Student: The target is an ACT domain-containing protein from Erythrobacteraceae. Its site mixes greasy side chains, positive charges and exposed backbone. How can a nanobody cover such a surface while compensating polar groups for the water they lose?

The target sequence: MIELVNFRVTAHSSSGLLCKILGLFAQLGLPAPILQVSLVGVSMRIELSLANFGDARAQIVARKISGFVGVESVTVI

The starting nanobody: QVQLVESGGGLVQSGDSLRLSCTASGRILSRSIVGWYRQAPGKRRELVADIYPGGTTEYADSVKGRFTISRDNTKDTVYLQMNSLKPEDTAVYYCNAFDVRSGESYWGKGTQVTVSS

The two are predicted to dock like this:
């Protein structure tokens, strides 16, 4: 039974920004997350889920996501 | 079943260097997030350094500039080079591997590092 971690991201709606966020996972060598994207006005809500690779590590990844221009918030669940 | 083995711990004096090694029985480290954690008596276990499969490294602020994590894929081994050791670095050091392919996490038994003043 695999525990999951979820990154909930609110960001300006941009296919380029979505690609940058997914590109971070690729750069780190992490597997493709389960991905859900919803459009809310000019924003997008992104849910990224994958096997929990450690709580301290998840906070570091969340900080990296929040550093992209256009990201409004990142929550680790 | 994968087993991780740490080595290289010991008793040293303040200012000395040590190199820890972590090996795996199943050749999984090249595809894993591999990290060194440490736990001193009465304290929480803390992440000291990570190396990701893509090569990115991360360090705790308390060890930046003194510790270096590296991986040798030909030997399926991850190292922690610890320079300028301080008594505050005294702890049991654990290797952790998160195999990104299987989603499984593995821990070693730990190796004691003791730094005397």
């Amino acid at each position: 039974m695999i525990e999951l971690v979820n990154f909930r991201v609110t960001a300006h709606s941009s296919s380029g920004l979505l690609c940058k966020i997914l590109g971070l996972f690729a750069q780190l060598g992490l597997p493709a997350p389960i991905l859900q994207v919803s459009l809310v006005g000019v924003s997008m809500r992104i849910e990224l889920s994958l096997a929990n690779f450690g709580d301290a590590r998840a906070q570091i990844v969340a900080r990296k996501i929040s550093g992209f221009v256009g990201v409004e918030s990142v929550t680790v669940i | 079943q994968v087993q991780l083995v740490e080595s290289g711990g010991g008793l040293v004096q303040s200012g000395d260097s040590l190199r820890l090694s972590c090996t795996a029985s199943g050749r999984i480290l090249s595809r894993s997030i591999v990290g060194w954690y440490r736990q001193a008596p009465g304290k929480r276990r803390e992440l000291v350094a990570d190396i990701y499969p893509g090569g990115t490294t991360e360090y705790a602020d308390s060890v930046k500039g003194r510790f270096t994590i590296s991986r040798d894929n030909t030997k399926d081994t991850v190292y922690l080079q610890m320079n300028s050791l301080k008594p505050e670095d005294t702890a049991v050091y654990y290797c952790n591997a998160f195999d990104v392919r299987s989603g499984e996490s593995y821990w070693g038994k730990g190796t004691q590092v003791t730094v005397s003043s």

Tutor: Every structure and binding outcome we discuss is computed, not measured. Numbering runs sequentially along each chain, with no antibody scheme. Each mutant is compared with the parent sequence, meaning the best design so far.

Student: Binder F98, in CDR3, rests against target A51, N52 and F53. Would F98Y make a poorer binder?

Tutor: No, a better one is predicted, and it becomes the parent sequence. Tyrosine keeps those contacts, reaches target P31 and hydrogen-bonds to the A51 backbone, so its hydroxyl probably satisfies an exposed polar group. Elsewhere, binder G103 gains a hydrogen bond to target N52, while binder G54 loses one to target L28.

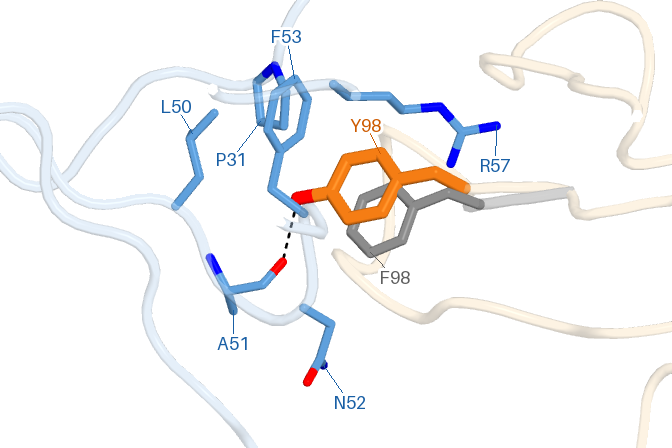
F98Y near target P31, A51, N52 and F53, with the old side chain gray, the new one orange and target residues blue. These views use one predicted model apiece and draw its polar contacts as dashes; the text follows the consensus of the predictions, so the two can differ.

Student: Binder Y52, in CDR2, lies against target L28 and L30. What is expected of Y52N?

Tutor: Binding is likely much impaired, and no reliable pose emerges. Asparagine is presumably too small and polar to cover those leucines.

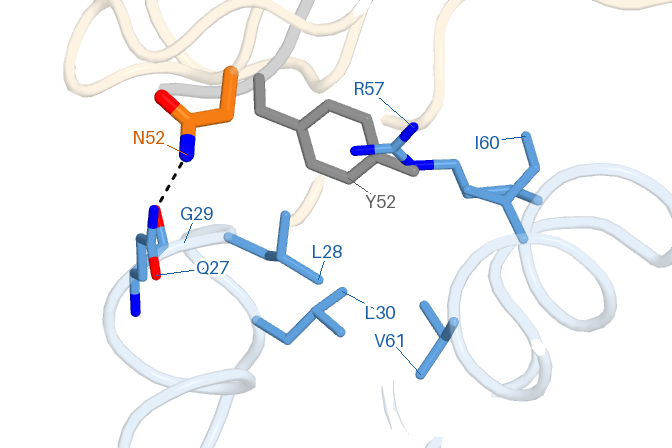
Y52N near target L28 and L30.

Student: Binder N96, in CDR3, hydrogen-bonds to target R57. Verdict on N96W?

Tutor: Strongly detrimental in the prediction, with no convincing placement on the target. Tryptophan may crowd the arginine while removing its partner.

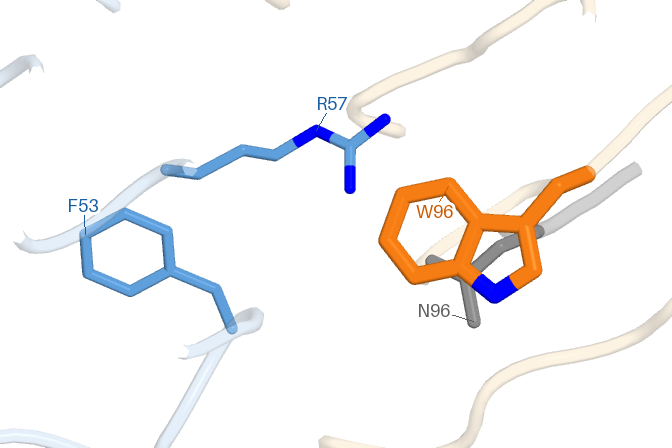
N96W beside target F53 and R57.

Student: Binder V100, in CDR3, touches target P31. What's the likely effect of V100L?

Tutor: Likely a large loss in binding. Leucine adds target G29 and L30, but binder Y52 loses target L30, and binder T56 loses target L28. The longer side chain may displace CDR2.

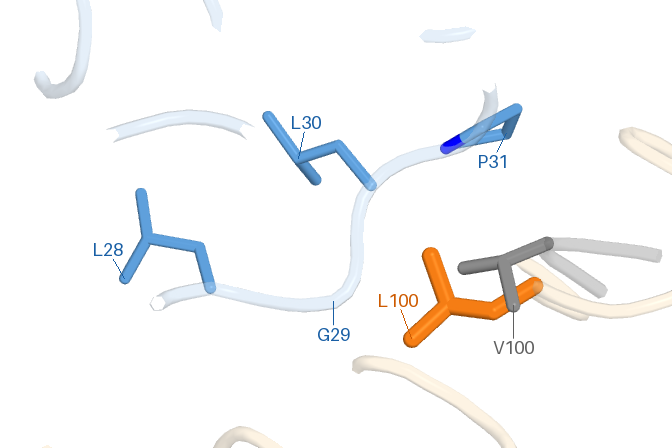
V100L near target G29, L30 and P31.

Student: Binder D50, in CDR2, lies against target R57 and forms a salt bridge with it. How would you rate D50T?

Tutor: Very harmful, most likely. Threonine touches and hydrogen-bonds to that arginine, which apparently cannot substitute for charge pairing. Binder Y98 also loses target P31, and binder G103 its bond to target N52.

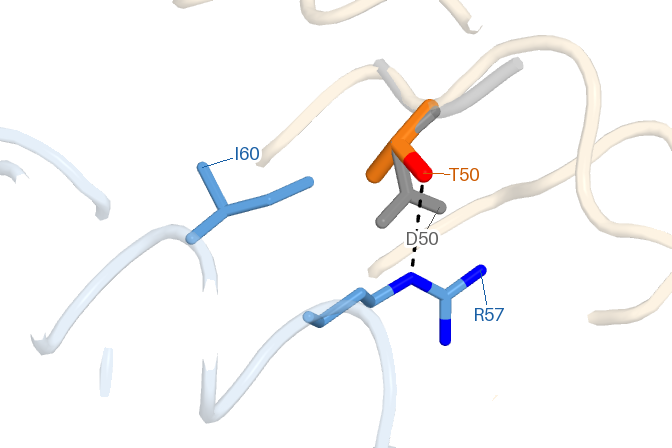
D50T beside target R57 and I60.

Student: Binder I33, in CDR1, contacts target F53 and R57. Would I33E weaken binding?

Tutor: Yes, in the prediction, despite a new salt bridge and backbone hydrogen bond to target R57 and added bonds elsewhere. Binder D50 loses its packing against that arginine, so perhaps the two acids compete.

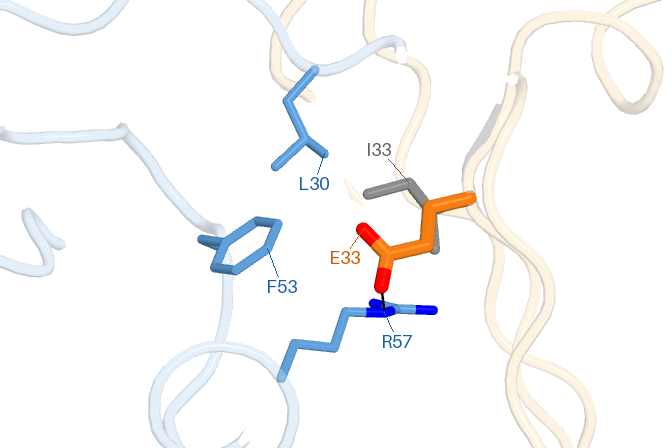
I33E near target L30, F53 and R57.

Student: Binder G35, in CDR1, only grazes target R57. What should we expect from G35D?

Tutor: Likely far weaker binding, without a dependable pose. There may be no room for a side chain, or for another acid near binder D50.

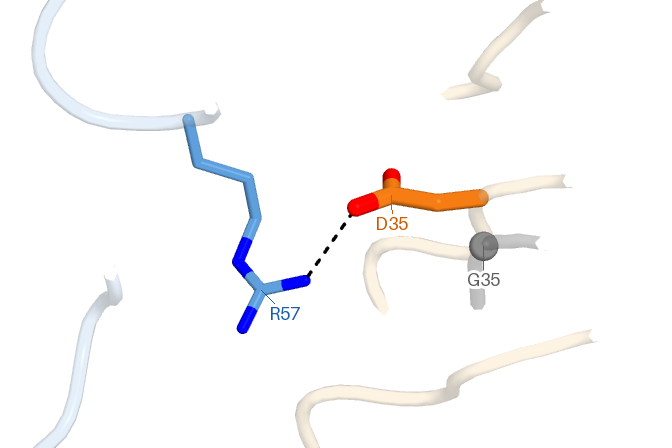
G35D beside target R57.

Student: Binder G54, in CDR2, now just brushes target Q27 and L28. Verdict on G54R?

Tutor: Beneficial, as modelled, and carried forward. Arginine settles against target Q27, L28 and G29. Its long, polar-tipped side chain plausibly suits this helix end, where backbone carbonyls tend to be exposed.

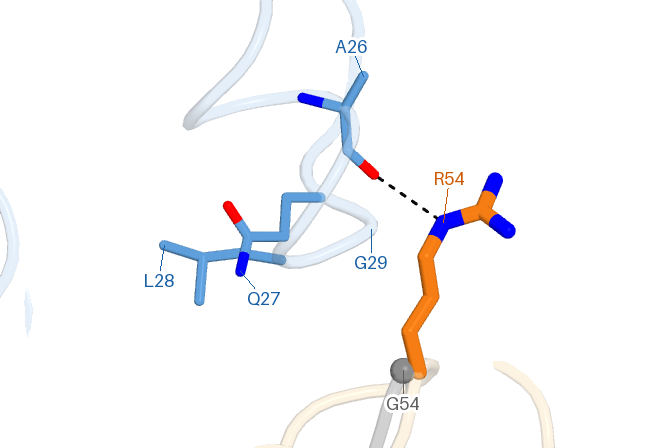
G54R near target Q27, L28 and G29.

Student: Binder D50 still pairs with target R57. What is D50S likely to do?

Tutor: A large loss is predicted. Serine hardly reaches the arginine, and a contact gained between binder Y98 and target A51 seems poor compensation for the salt bridge.

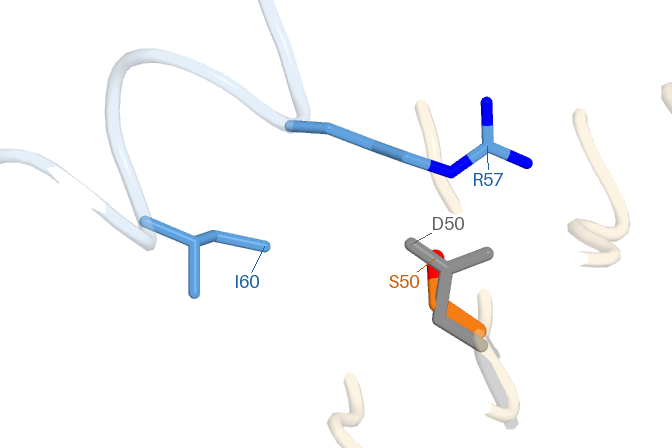
D50S beside target R57 and I60.

Student: Binder E104, in CDR3, skims target N52. How does E104H rate?

Tutor: Neutral, most likely, so the parent sequence stays. Histidine makes equally faint contact, suggesting a peripheral position.

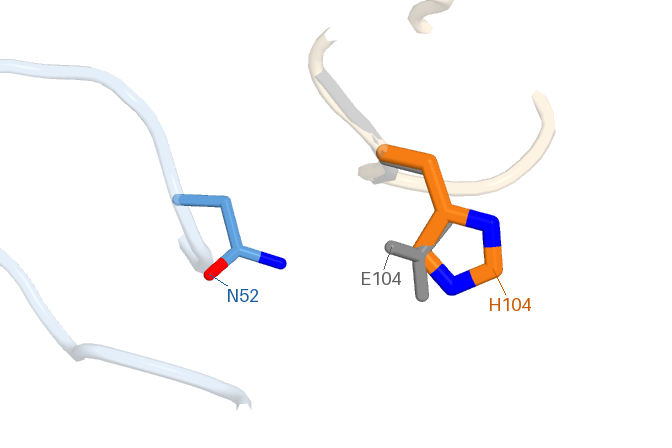
E104H beside target N52.

Student: Binder V100 still touches target P31. With binder R54 present, would V100L give a poorer binder?

Tutor: Yes, a far poorer one is predicted. Leucine keeps the proline contact, but binder R54 loses target Q27. Again, extra bulk seems to disturb CDR2.

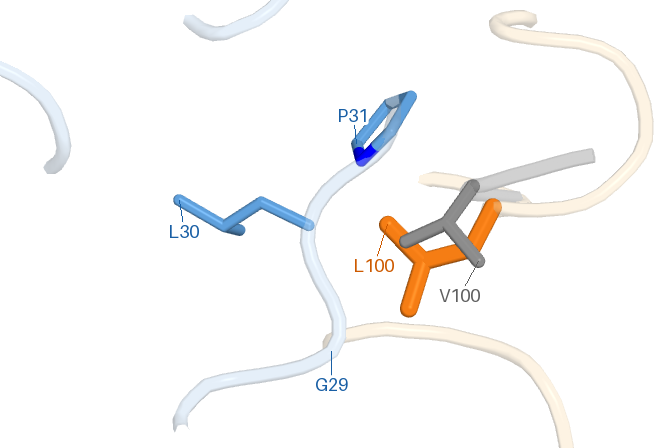
V100L beside target G29, L30 and P31.

Student: Binder R54 covers target Q27, L28 and G29. What is the expected outcome of R54D?

Tutor: Likely impaired binding. Aspartate keeps target Q27 and L28 but loses G29. It is shorter, and its negative charge may suit the helix end less well.

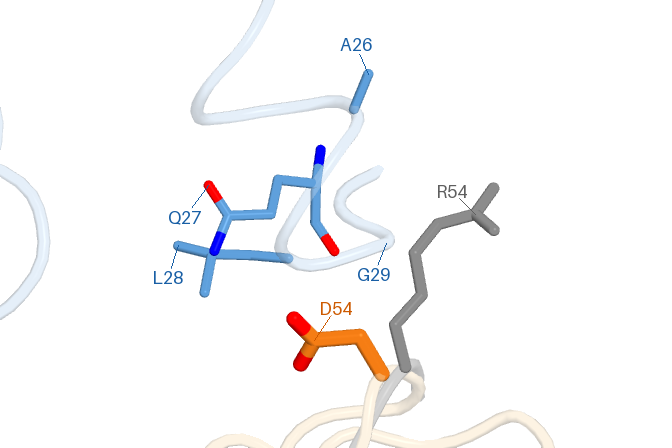
R54D near target Q27, L28 and G29.

Student: Back to binder Y52, against target L28 and L30. Verdict on Y52S?

Tutor: Predicted to be severely detrimental, with no trustworthy pose. As with asparagine, the leucines probably miss the broad ring.

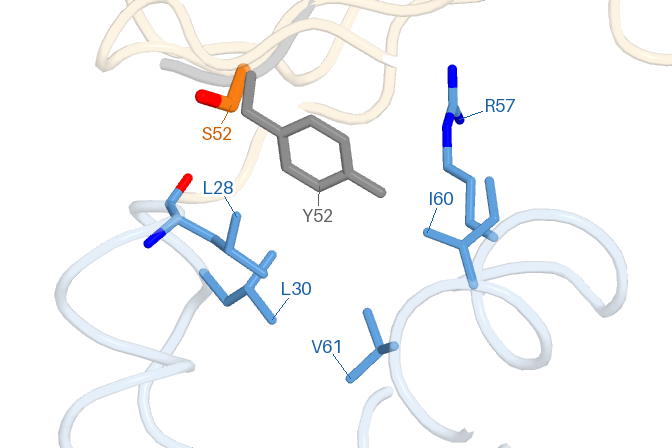
Y52S, laid onto the parent sequence's pose, near target L28 and L30.

Student: What's the likely effect of R54I, replacing the binder arginine along target Q27, L28 and G29?

Tutor: Likely a large loss. Isoleucine gives up target G29, although binder I33 gains a backbone hydrogen bond to target R57. A branched, greasy residue may fit poorly here, but the contacts don't explain why it fares worse than aspartate.

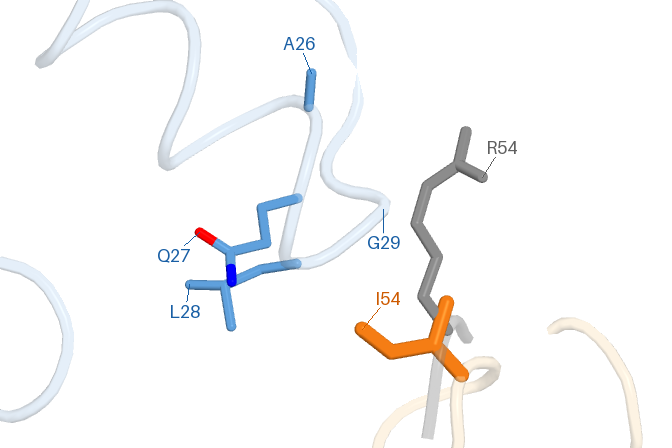
R54I near target Q27, L28 and G29.

Student: Binder I33 still meets target F53 and R57. How would you rate I33V?

Tutor: Beneficial, most likely, and it joins the parent sequence. Valine loses target F53 but stays against R57 and hydrogen-bonds to it through the binder backbone. Glutamate makes that bond too, so valine's advantage may lie in being small and uncharged.

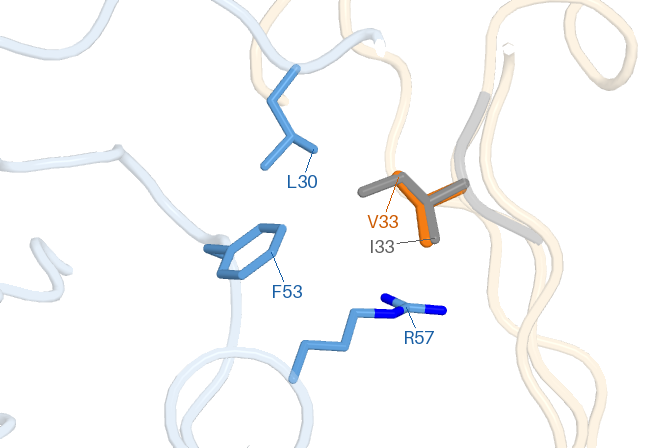
I33V near target L30, F53 and R57.

Student: Binder Y98 contacts target P31, N52 and F53 and bonds to the A51 backbone. Suppose Y98L were present. Would binding suffer?

Tutor: Yes, greatly, by prediction. Leucine retains only target F53, presumably because it lacks both the ring's reach and the hydroxyl.

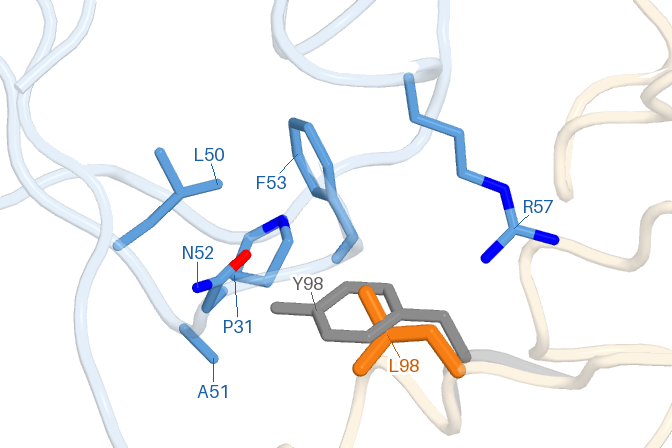
Y98L near target P31, A51, N52 and F53.

Student: Binder G103, in CDR3, bonds through its backbone to target N52. What is expected of G103Q?

Tutor: Likely improved binding, and the replacement is kept. Glutamine preserves that bond, lies against target P31 and A51, and hydrogen-bonds to the A51 backbone. Its amide probably helps satisfy the exposed edge of that strand.

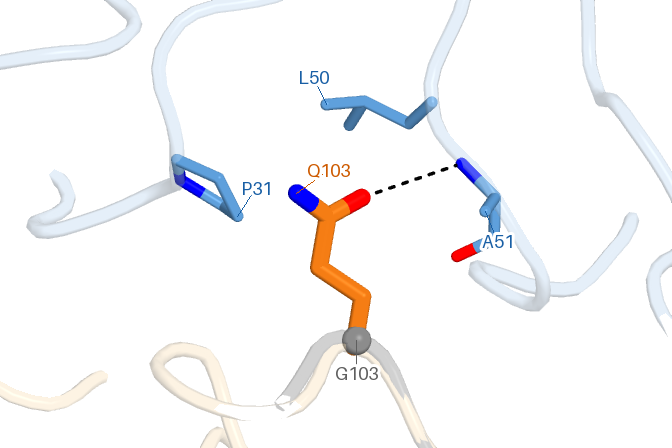
G103Q near target P31, L50 and A51.

Student: And the verdict on D50G, at the binder aspartate paired with target R57?

Tutor: Highly detrimental, as computed. Glycine makes no lasting contact, and binder V33 and Q103 lose their hydrogen bonds to the target. The salt bridge may hold the wider interface in register.

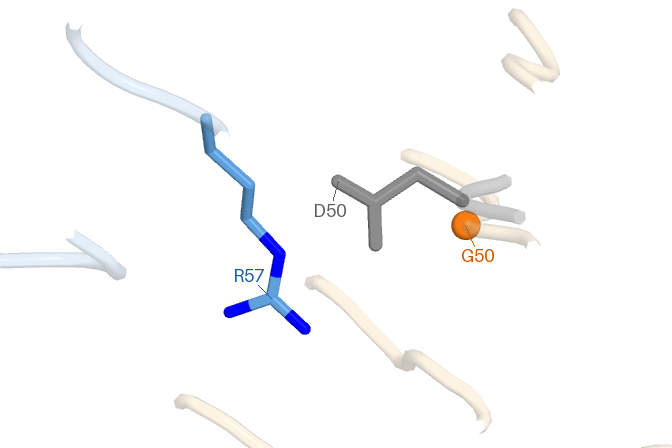
D50G beside target R57.

Student: Binder E58, in CDR2, touches target I60 and forms a salt bridge with target K64. What's the likely effect of E58D?

Tutor: Likely no real change, so glutamate stays. Aspartate keeps both interactions, perhaps because the flexible lysine accommodates a shorter acid.

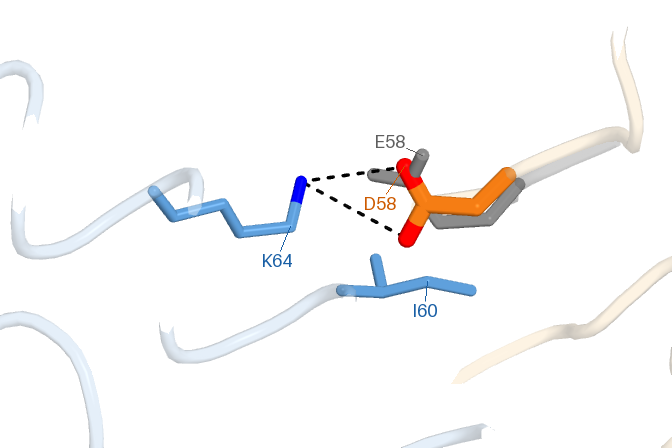
E58D beside target I60 and K64.

Student: Which design comes out best overall?

Tutor: The one carrying I33V, G54R, F98Y and G103Q. It is predicted to bind far better than the starting nanobody, with a confidently modelled interface in which binder R54 also hydrogen-bonds to the backbone of target Q27.

Its sequence: QVQLVESGGGLVQSGDSLRLSCTASGRILSRSVVGWYRQAPGKRRELVADIYPRGTTEYADSVKGRFTISRDNTKDTVYLQMNSLKPEDTAVYYCNAYDVRSQESYWGKGTQVTVSS

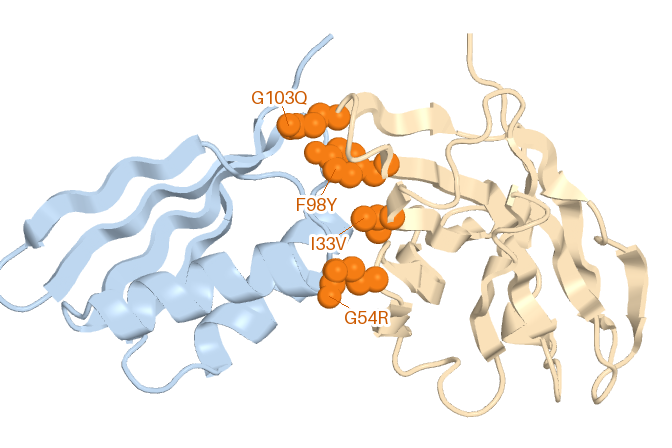
The whole final complex, with the target pale blue, the binder pale orange and side chains that differ from the start as orange spheres.

Student: So what does this target want from a binder?

Tutor: The predictions favor surrounding target R57 with one acid, binder D50, and compact, uncharged neighbors: V33, G35 and N96. They favor an aromatic ring at binder 52 over target L28 and L30. They also reward side chains that combine packing with hydrogen bonds to the target backbone, namely binder Y98 and Q103 at the strand and R54 at the helix end. Binder 58 accepts either acid, and 104 tolerates histidine.

On the binder, they argue against removing the charge at 50, adding acids at 33 or 35, putting tryptophan at 96 or leucine at 100, shortening R54, or giving up the rings at 52 and 98. A new contact appears to help only when the rest of the interface can accommodate it.